The target is RNA polymerase subunit sigma-24 from an unclassified Candidatus Rokubacteria, possibly a single domain of it.

Target sequence: MDERAFARAAEEYAVRLYSVAYRLLGSRADAEDAVQRALLKAFEARESYAPRWAISTWLYRVLTNVCIDELRRRRRAPPEPLPRGRPGHAVERVDLTRALASVPREARVLLALHYVNGLSYRELATIRGISVNTVKSQLARGKAILKQALEE

Starting design, a 93-residue minibinder: MKLTKEEKEKKDKKLEKFLKELKQSTKKPAEDAKEDIERFKKLHKLQARYAKGDPKTRKEIEEEFEKLKKEANPANRVLFNLGLIMIKLRNKK

Predicted starting complex, target first:
Amino acid sequence: MDERAFARAAEEYAVRLYSVAYRLLGSRADAEDAVQRALLKAFEARESYAPRWAISTWLYRVLTNVCIDELRRRRRAPPEPLPRGRPGHAVERVDLTRALASVPREARVLLALHYVNGLSYRELATIRGISVNTVKSQLARGKAILKQALEE
Amino acid sequence: MKLTKEEKEKKDKKLEKFLKELKQSTKKPAEDAKEDIERFKKLHKLQARYAKGDPKTRKEIEEEFEKLKKEANPANRVLFNLGLIMIKLRNKK
Repeated sequence: MDERAFARAAEEYAVRLYSVAYRLLGSRADAEDAVQRALLKAFEARESYAPRWAISTWLYRVLTNVCIDELRRRRRAPPEPLPRGRPGHAVERVDLTRALASVPREARVLLALHYVNGLSYRELATIRGISVNTVKSQLARGKAILKQALEE
Repeated sequence: MKLTKEEKEKKDKKLEKFLKELKQSTKKPAEDAKEDIERFKKLHKLQARYAKGDPKTRKEIEEEFEKLKKEANPANRVLFNLGLIMIKLRNKK
């Protein structure tokens, strides 16, 4: 994929990539960093891009892997309190991310990709390297866990 | 116990509301990102000038890149960083 084609794809999908990264990682700074790392990795690997993938699916896979690696790194770090901050815009977004964080990582990633970005079950299966049936069961499990977490 | 009556309906409605909010969470950033259309046009013009510029002009252009990045919607800031990186790599040789 040439540099212009990559730049057009990056411009088209940046907001969507940022939105899912924000819901998974919980802060603007972390989301910006994840998208920057993903787009740079994708740019450096653009000559290895396999045409059998839609460009968007490839970008989502690269971003998802960056986010999963960051989430795994956080699990090894000491527990940190979630700051409540001042009431307002940021508090609402923290609440959505906090509820998602109660869901196991596999189901959480699928929920975010499916609902934030509207990806189909087949696209999710391709991005994660799993069966469509596994996508369906993980989404159902994730929704059940969310339902319990939202009771408080 | 009245779990299957109103409580089940309330729990299902809470989940539906959460999923709807999650689905809509991209709409505001996408609408805000439309404000960046003119900034992308400026970015592309700066990239073209950078490719043809002397070292002093390139330094001035780098400062304009930073201004565009600061003004850009957070979702798109990475594109201004990437744009600068790409043009610098193209012109290193």

The binder grips with two helices. Helix 1 lays Leu15, Phe18, Leu19 and Leu22 against the target's Leu96, Leu100, Tyr115, Val116, Leu146 and Leu150. Helix 3 sets Val78, Leu79, Leu82 and Met86 against the target's N-terminal helices. Salt bridges line the edges. All structures and binding changes here are computed, not measured.

## Design 1

Q: Binder Phe18 packs against target Leu96, Ala99, Leu146 and Leu150; His44 hydrogen-bonds to target Glu11. Is Phe18→Trp with His44→Tyr a predicted gain, a loss, or neutral?

A: A large loss. No reliable binding arrangement emerges. Both rings grow, so crowding is plausible at either site.

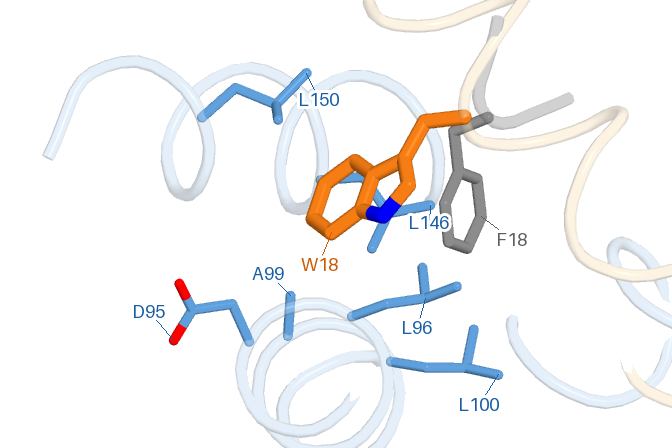
Phe18→Trp near target Leu96, Leu146 and Leu150, with the old side chain gray, the new one orange and target residues blue. In every panel, a dashed line is a polar contact in that particular model; only those that persist from model to model count as bonds in the text.

## Design 2

Q: Binder Lys23 grazes target Tyr115 and Val116, and Leu82 rests on target Phe6. Is Lys23→Ser with Leu82→His predicted to outperform the running best?

A: No, it falls far short, and its placement is uncertain. Polar histidine may suit the greasy Phe6 surface poorly.

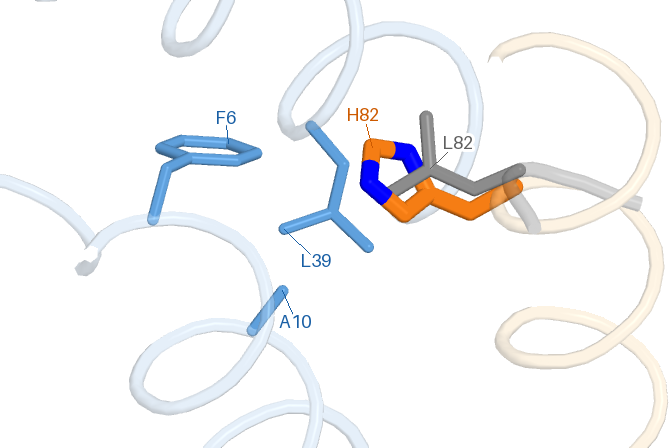
Leu82→His near target Phe6, Ala10 and Leu39.

## Design 3

Q: Binder Lys14 hydrogen-bonds to the target's Leu150 backbone, Leu15 packs on target Leu146 and Lys147, and Asn81 hydrogen-bonds to target Gln36. Is predicted binding weaker or stronger with Lys14→Ser, Leu15→Glu and Asn81→Tyr?

A: Much weaker, with no dependable pose. Disturbing two hydrogen bonds while adding charge to a hydrophobic contact may be too much.

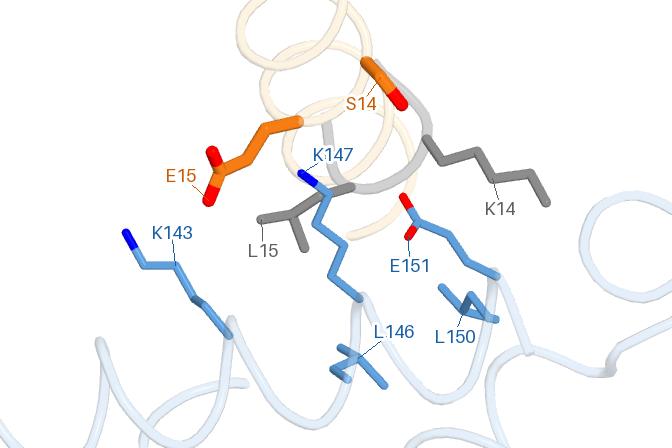
Leu15→Glu and Lys14→Ser near target Leu146, Lys147 and Leu150.

## Design 4

Q: Binder Leu19 contacts target Tyr115 and Lys143; Leu22 nestles among target Arg23, Leu100, Tyr115 and Val116; Ser25 brushes target Arg23 and Val116. Any predicted benefit from Leu19→Phe, Leu22→Asp and Ser25→Gln?

A: None; they are a major liability, leaving the complex unresolved. Burying aspartate in a largely nonpolar pocket is a likely cost.

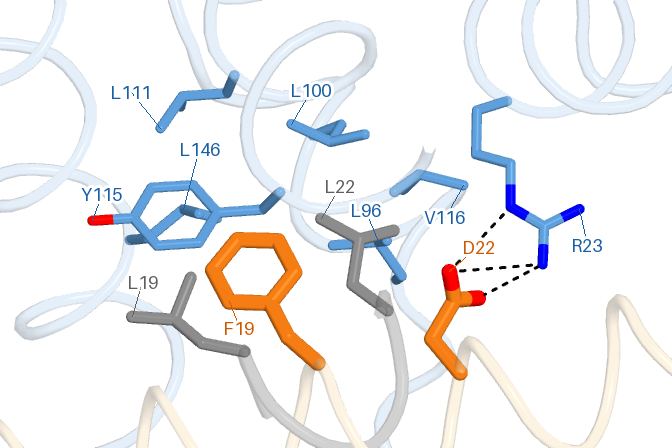
Leu22→Asp and Leu19→Phe near target Leu100, Tyr115 and Val116.

## Design 5

Q: Binder Lys11 forms a salt bridge with target Glu151, Leu15 covers target Leu146, and Leu82 meets target Phe6. Do Lys11→Pro, Leu15→Met and Leu82→Phe raise, lower or preserve predicted binding?

A: They lower it sharply, and no convincing pose remains. Proline removes the charge and may kink helix 1, though the other substitutions could contribute.

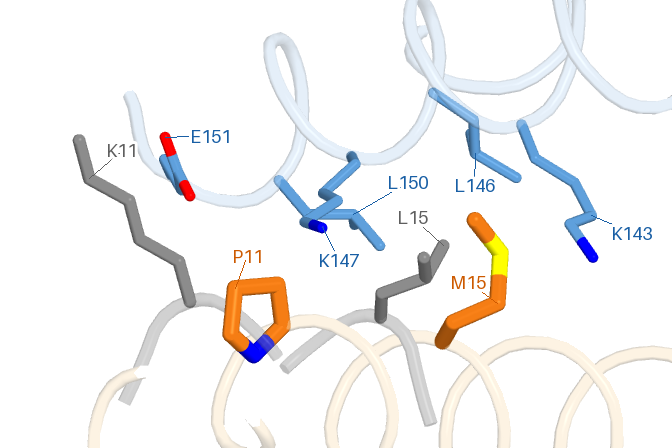
Leu15→Met and Lys11→Pro near target Leu146, Lys147 and Glu151.

## Design 6

Q: Binder Leu15, Leu19 and Leu22 form a stripe across target Leu146, Tyr115 and Val116. With Leu15→Gln, Leu19→Tyr and Leu22→Phe, does the binder gain or lose predicted affinity?

A: It loses a great deal and has no trustworthy placement. The stripe probably depends on leucine's shape as well as its hydrophobicity.

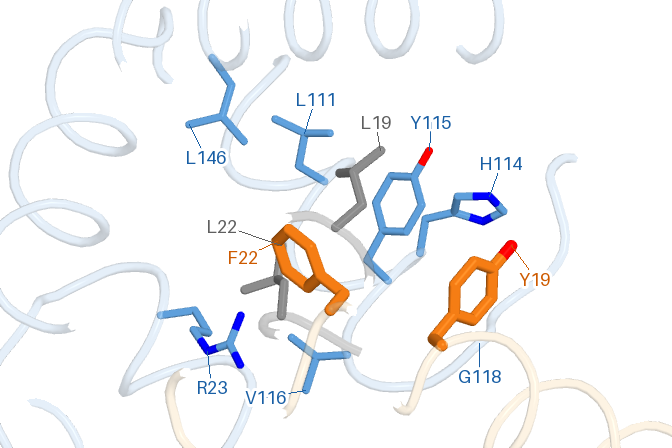
Leu22→Phe and Leu19→Tyr near target Leu111, Tyr115 and Val116.

## Design 7

Q: Binder Thr26 touches target Ser19 and hydrogen-bonds to the target's Val116 backbone; Val78 packs on target Val35, Gln36 and Leu39. Is Thr26→Val with Val78→Pro a predicted gain, a loss, or neutral?

A: A gain, and the new running best. Val26 keeps the Ser19 contact without the hydrogen bond. Pro78 meets target Glu32, Val35 and Gln36, and binder Leu82 reaches target Phe43. Proline is often tolerated in a helix's first turn and may reseat helix 3, but either substitution could be responsible.

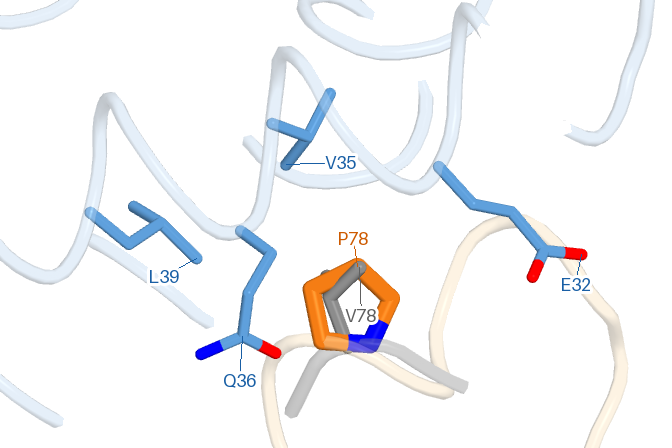
Val78→Pro near target Glu32, Val35, Gln36 and Leu39.

## Design 8

Q: Binder Phe18 sits between target Leu96 and Leu150, Glu21 skims target Leu96, and Leu89 skims target Phe43. Are Phe18→Ala, Glu21→Ile and Leu89→Gln predicted to outperform the running best?

A: Yes, and all three carry forward. Ala18 retains only Leu150, Ile21 packs on Leu96, and Gln89 stays marginal. Binder Lys17, Lys23 and Ser25 engage target Glu92, Tyr115 and Arg23 respectively, while Val26 leaves target Ser19. Removing the ring may let helix 1 resettle, with isoleucine covering Leu96 instead.

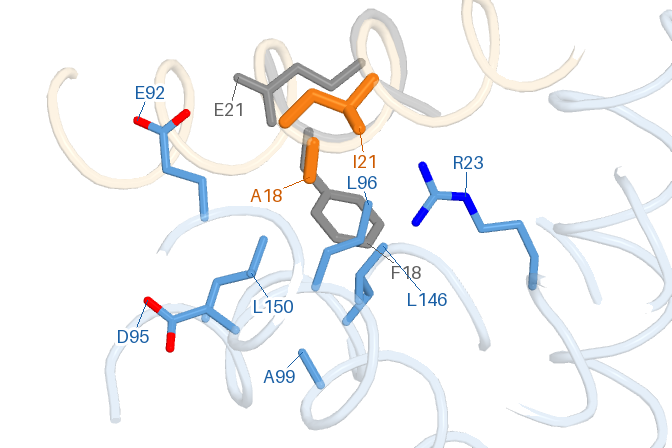
Phe18→Ala and Glu21→Ile near target Leu96, Leu146 and Leu150.

## Design 9

Q: Binder Asn76 lightly touches target Ala14 and Val15; Leu79 lies over target Ala10, Glu11 and Ala14. Is predicted binding weaker or stronger with Asn76→Gln and Leu79→Ile?

A: Much weaker. Gln76 makes no lasting contact, while Ile79 keeps the same partners. Binder Phe40 reaches target Glu11, but Ser25 and Pro74 lose packing on target Val116 and Tyr18. Isoleucine's branching near the backbone may fit this surface poorly.

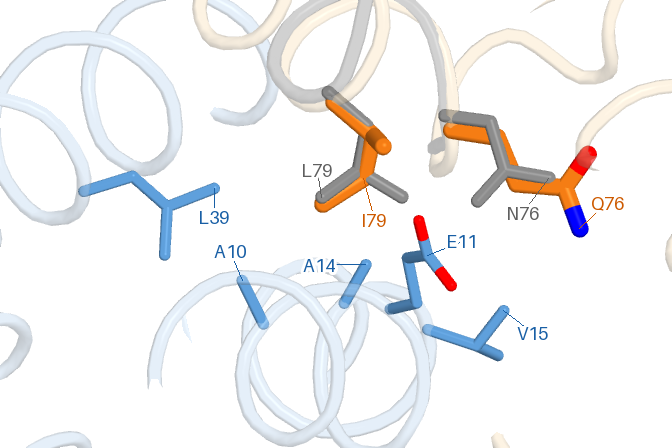
Leu79→Ile and Asn76→Gln near target Ala10, Glu11, Ala14 and Val15.

## Design 10

Q: Binder Leu22 now contacts target Arg23, Leu96, Tyr115 and Val116; Pro78 sits against target Glu32, Val35 and Gln36. Any predicted benefit from Leu22→Met and Pro78→Glu?

A: None; the penalty is heavy and the pose becomes doubtful. The new glutamate may repel target Glu32, and methionine may fill the pocket less snugly.

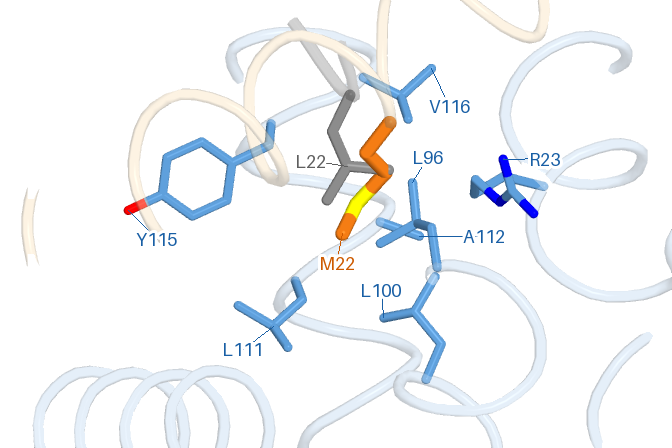
Leu22→Met near target Arg23, Leu96, Tyr115 and Val116.

## Design 11

Q: Binder Ser25 hydrogen-bonds to target Arg23 and touches target Val116; Asn81 hydrogen-bonds to target Gln36. Do Ser25→Ile and Asn81→Gln raise, lower or preserve predicted binding?

A: They lower it greatly. Ile25 and Gln81 still touch Arg23 and Gln36, but both hydrogen bonds vanish. Added packing of binder Ile21 on target Glu92 apparently cannot compensate.

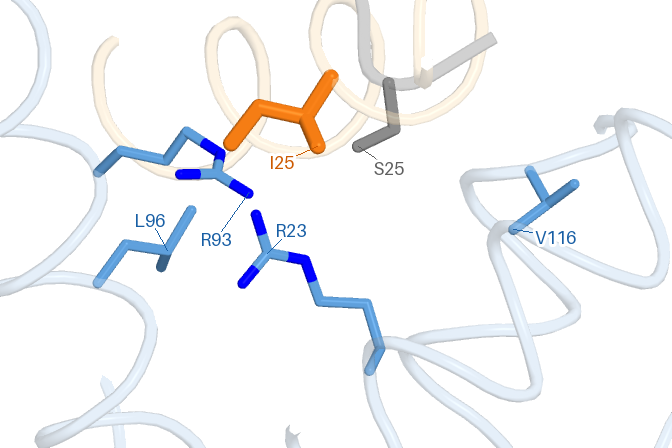
Ser25→Ile near target Arg23 and Val116.

## Design 12

Q: Binder Lys23 leans on target Tyr115, Val26 on target Val116, and Met86 on target Glu3, Ala7 and Phe43. With Lys23→Phe, Val26→His and Met86→Arg, does the binder gain or lose predicted affinity?

A: It loses heavily. Phe23 reaches into the target's pocket around Leu100, Leu111 and Tyr115, and Arg86 forms a salt bridge with Glu3. However, His26 disengages, and binder Lys17, Ile21 and Leu22 lose target Glu92, Leu96 and Tyr115 respectively. The new ring may pull helix 1 out of position.

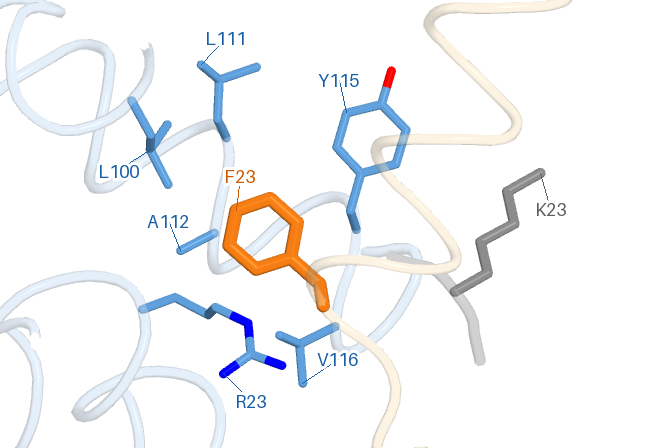
Lys23→Phe near target Leu100, Leu111 and Tyr115, with the old binder laid onto the new pose.

## Design 13

Q: Binder Leu19 packs on target Tyr115, and Arg90 forms a salt bridge with target Glu3. Is Leu19→Lys with Arg90→Asn a predicted gain, a loss, or neutral?

A: A large loss, without a credible pose. Asparagine cannot keep the salt bridge, and lysine may be unwelcome near target Lys143.

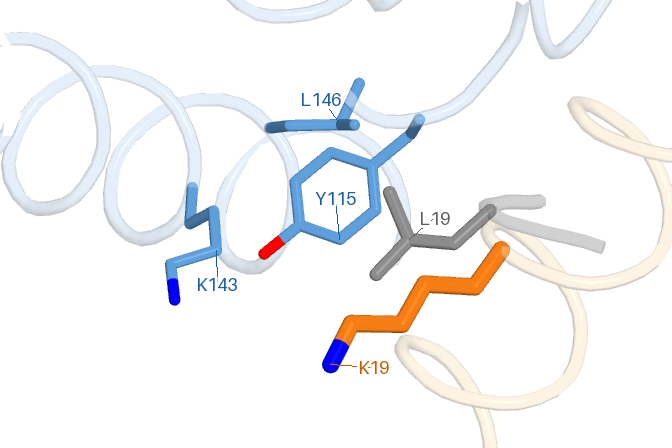
Leu19→Lys near target Tyr115, Lys143 and Leu146.

## Design 14

Q: Binder Ile21 contacts target Leu96, Val26 contacts target Val116, and Leu79 covers target Ala10, Glu11 and Ala14. Are Ile21→Leu, Val26→Pro and Leu79→Ile predicted to outperform the running best?

A: No, they underperform. Leu21 trades Leu96 for a backbone hydrogen bond to target Arg23, Pro26 shifts to target Tyr22, and Ile79 keeps its partners. Binder Leu22 and Ser25 leave Val116, and Ser25 loses its hydrogen bond, suggesting that proline distorts helix 1.

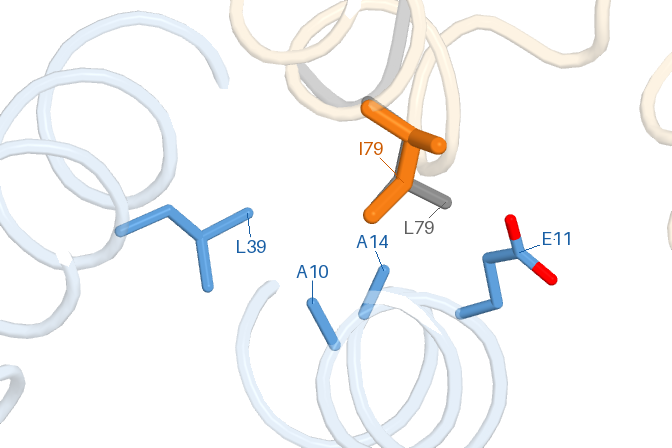
Leu79→Ile near target Ala10, Glu11 and Ala14.

## Design 15

Q: Binder Ser25 hydrogen-bonds to target Arg23, and Pro29 grazes target Val15, Tyr18 and Ser19. Is predicted binding weaker or stronger with Ser25→Thr and Pro29→Ala?

A: Much weaker, with the arrangement left uncertain. Position 25 may lack room for anything beyond serine, although the contacts do not explain so large a drop.

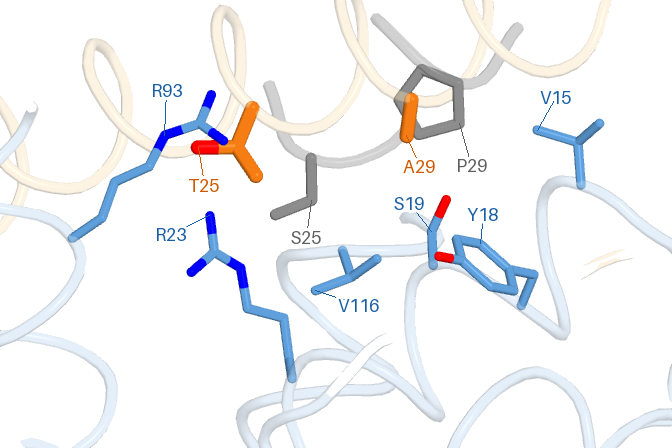
Ser25→Thr and Pro29→Ala near target Tyr18, Ser19 and Arg23, with the variant laid onto the earlier design's pose.

## Design 16

Q: Binder Leu15 packs on target Leu146 and Lys147, and Lys17 forms a salt bridge with target Glu92. Any predicted benefit from Leu15→Glu and Lys17→His?

A: None; they are a liability. Glu15 keeps Lys147 but loses Leu146, and His17 replaces the salt bridge with a hydrogen bond and packing. Both trades plausibly weaken the grip, even though binder Val26 regains target Ser19.

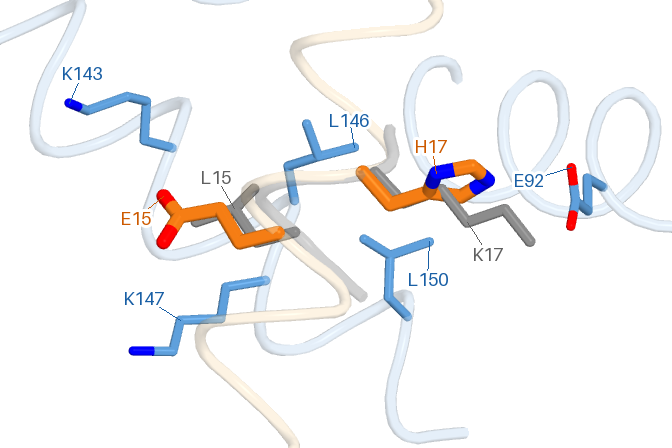
Leu15→Glu and Lys17→His near target Glu92, Leu146 and Lys147.

## Design 17

Q: Binder Pro29 only brushes target Val15, Tyr18 and Ser19, and Asp32 has no regular partner. Do Pro29→Phe and Asp32→Glu raise, lower or preserve predicted binding?

A: They raise it, making this the running best. Phe29 packs against target Tyr18, Ser19 and Tyr22, and the binder's longer Glu32 forms a salt bridge with target Arg28. Aromatic packing and charge pairing probably outweigh binder Lys28 approaching that same arginine, though their shares are unknown.

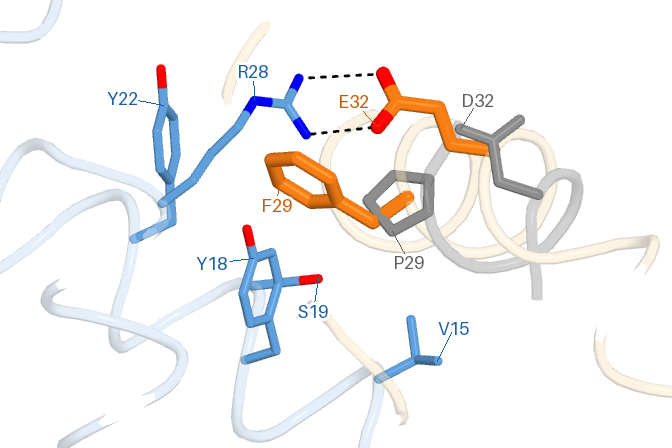
Pro29→Phe and Asp32→Glu near target Tyr18, Tyr22 and Arg28.

## Design 18

Q: Binder Asn76 skims target Ala14 and Val15, and Met86 packs on target Glu3 and Phe43. With Asn76→His and Met86→Leu, does the binder gain or lose predicted affinity?

A: Neither; it is about level, so the running best stays. His76 packs on Val15, and Leu86 keeps methionine's partners, suggesting that either hydrophobic side chain serves there.

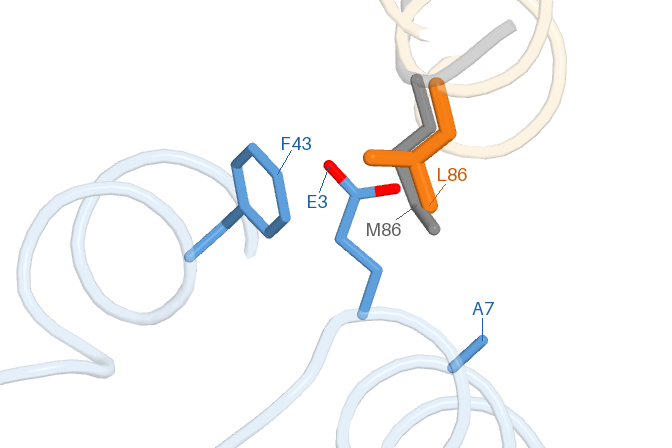
Met86→Leu near target Glu3, Ala7 and Phe43.

## What the target wants

Design 17 is the best overall, predicted to bind far better than the start, with a confidently modelled interface. It carries Phe18→Ala, Glu21→Ile, Thr26→Val, Pro29→Phe, Asp32→Glu, Val78→Pro and Leu89→Gln.

Final sequence: MKLTKEEKEKKDKKLEKALKILKQSVKKFAEEAKEDIERFKKLHKLQARYAKGDPKTRKEIEEEFEKLKKEANPANRPLFNLGLIMIKQRNKK

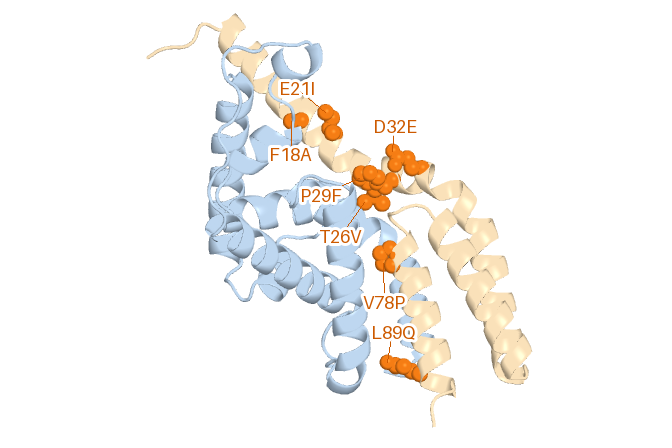
The final complex, target pale blue and binder pale orange, with side chains that differ from the start as orange spheres.

Because substitutions came in groups, single-position lessons are inferences. On binder helix 1, the predictions favor leucines at 15, 19 and 22 against target Leu146, Tyr115 and Val116, with small Ala18 beside hydrophobic Ile21. Further along, they favor Ser25 hydrogen-bonding to target Arg23, compact Val26, and an aromatic ring at 29 against target Tyr18 and Tyr22.

On helix 3, they favor Pro78, leucines at 79 and 82, Asn81, and methionine or leucine at 86 against target Phe43. At the edges, they favor complementary charges: binder Lys11, Asp12, Glu32, Arg77 and Arg90 opposite target Glu151, Lys147, Arg28, Glu32 and Glu3 respectively.

They disfavor charges or rings in the leucine stripe, larger side chains at binder positions 25 and 81, isoleucine at 79, rings at 82, and proline at 11 or 26.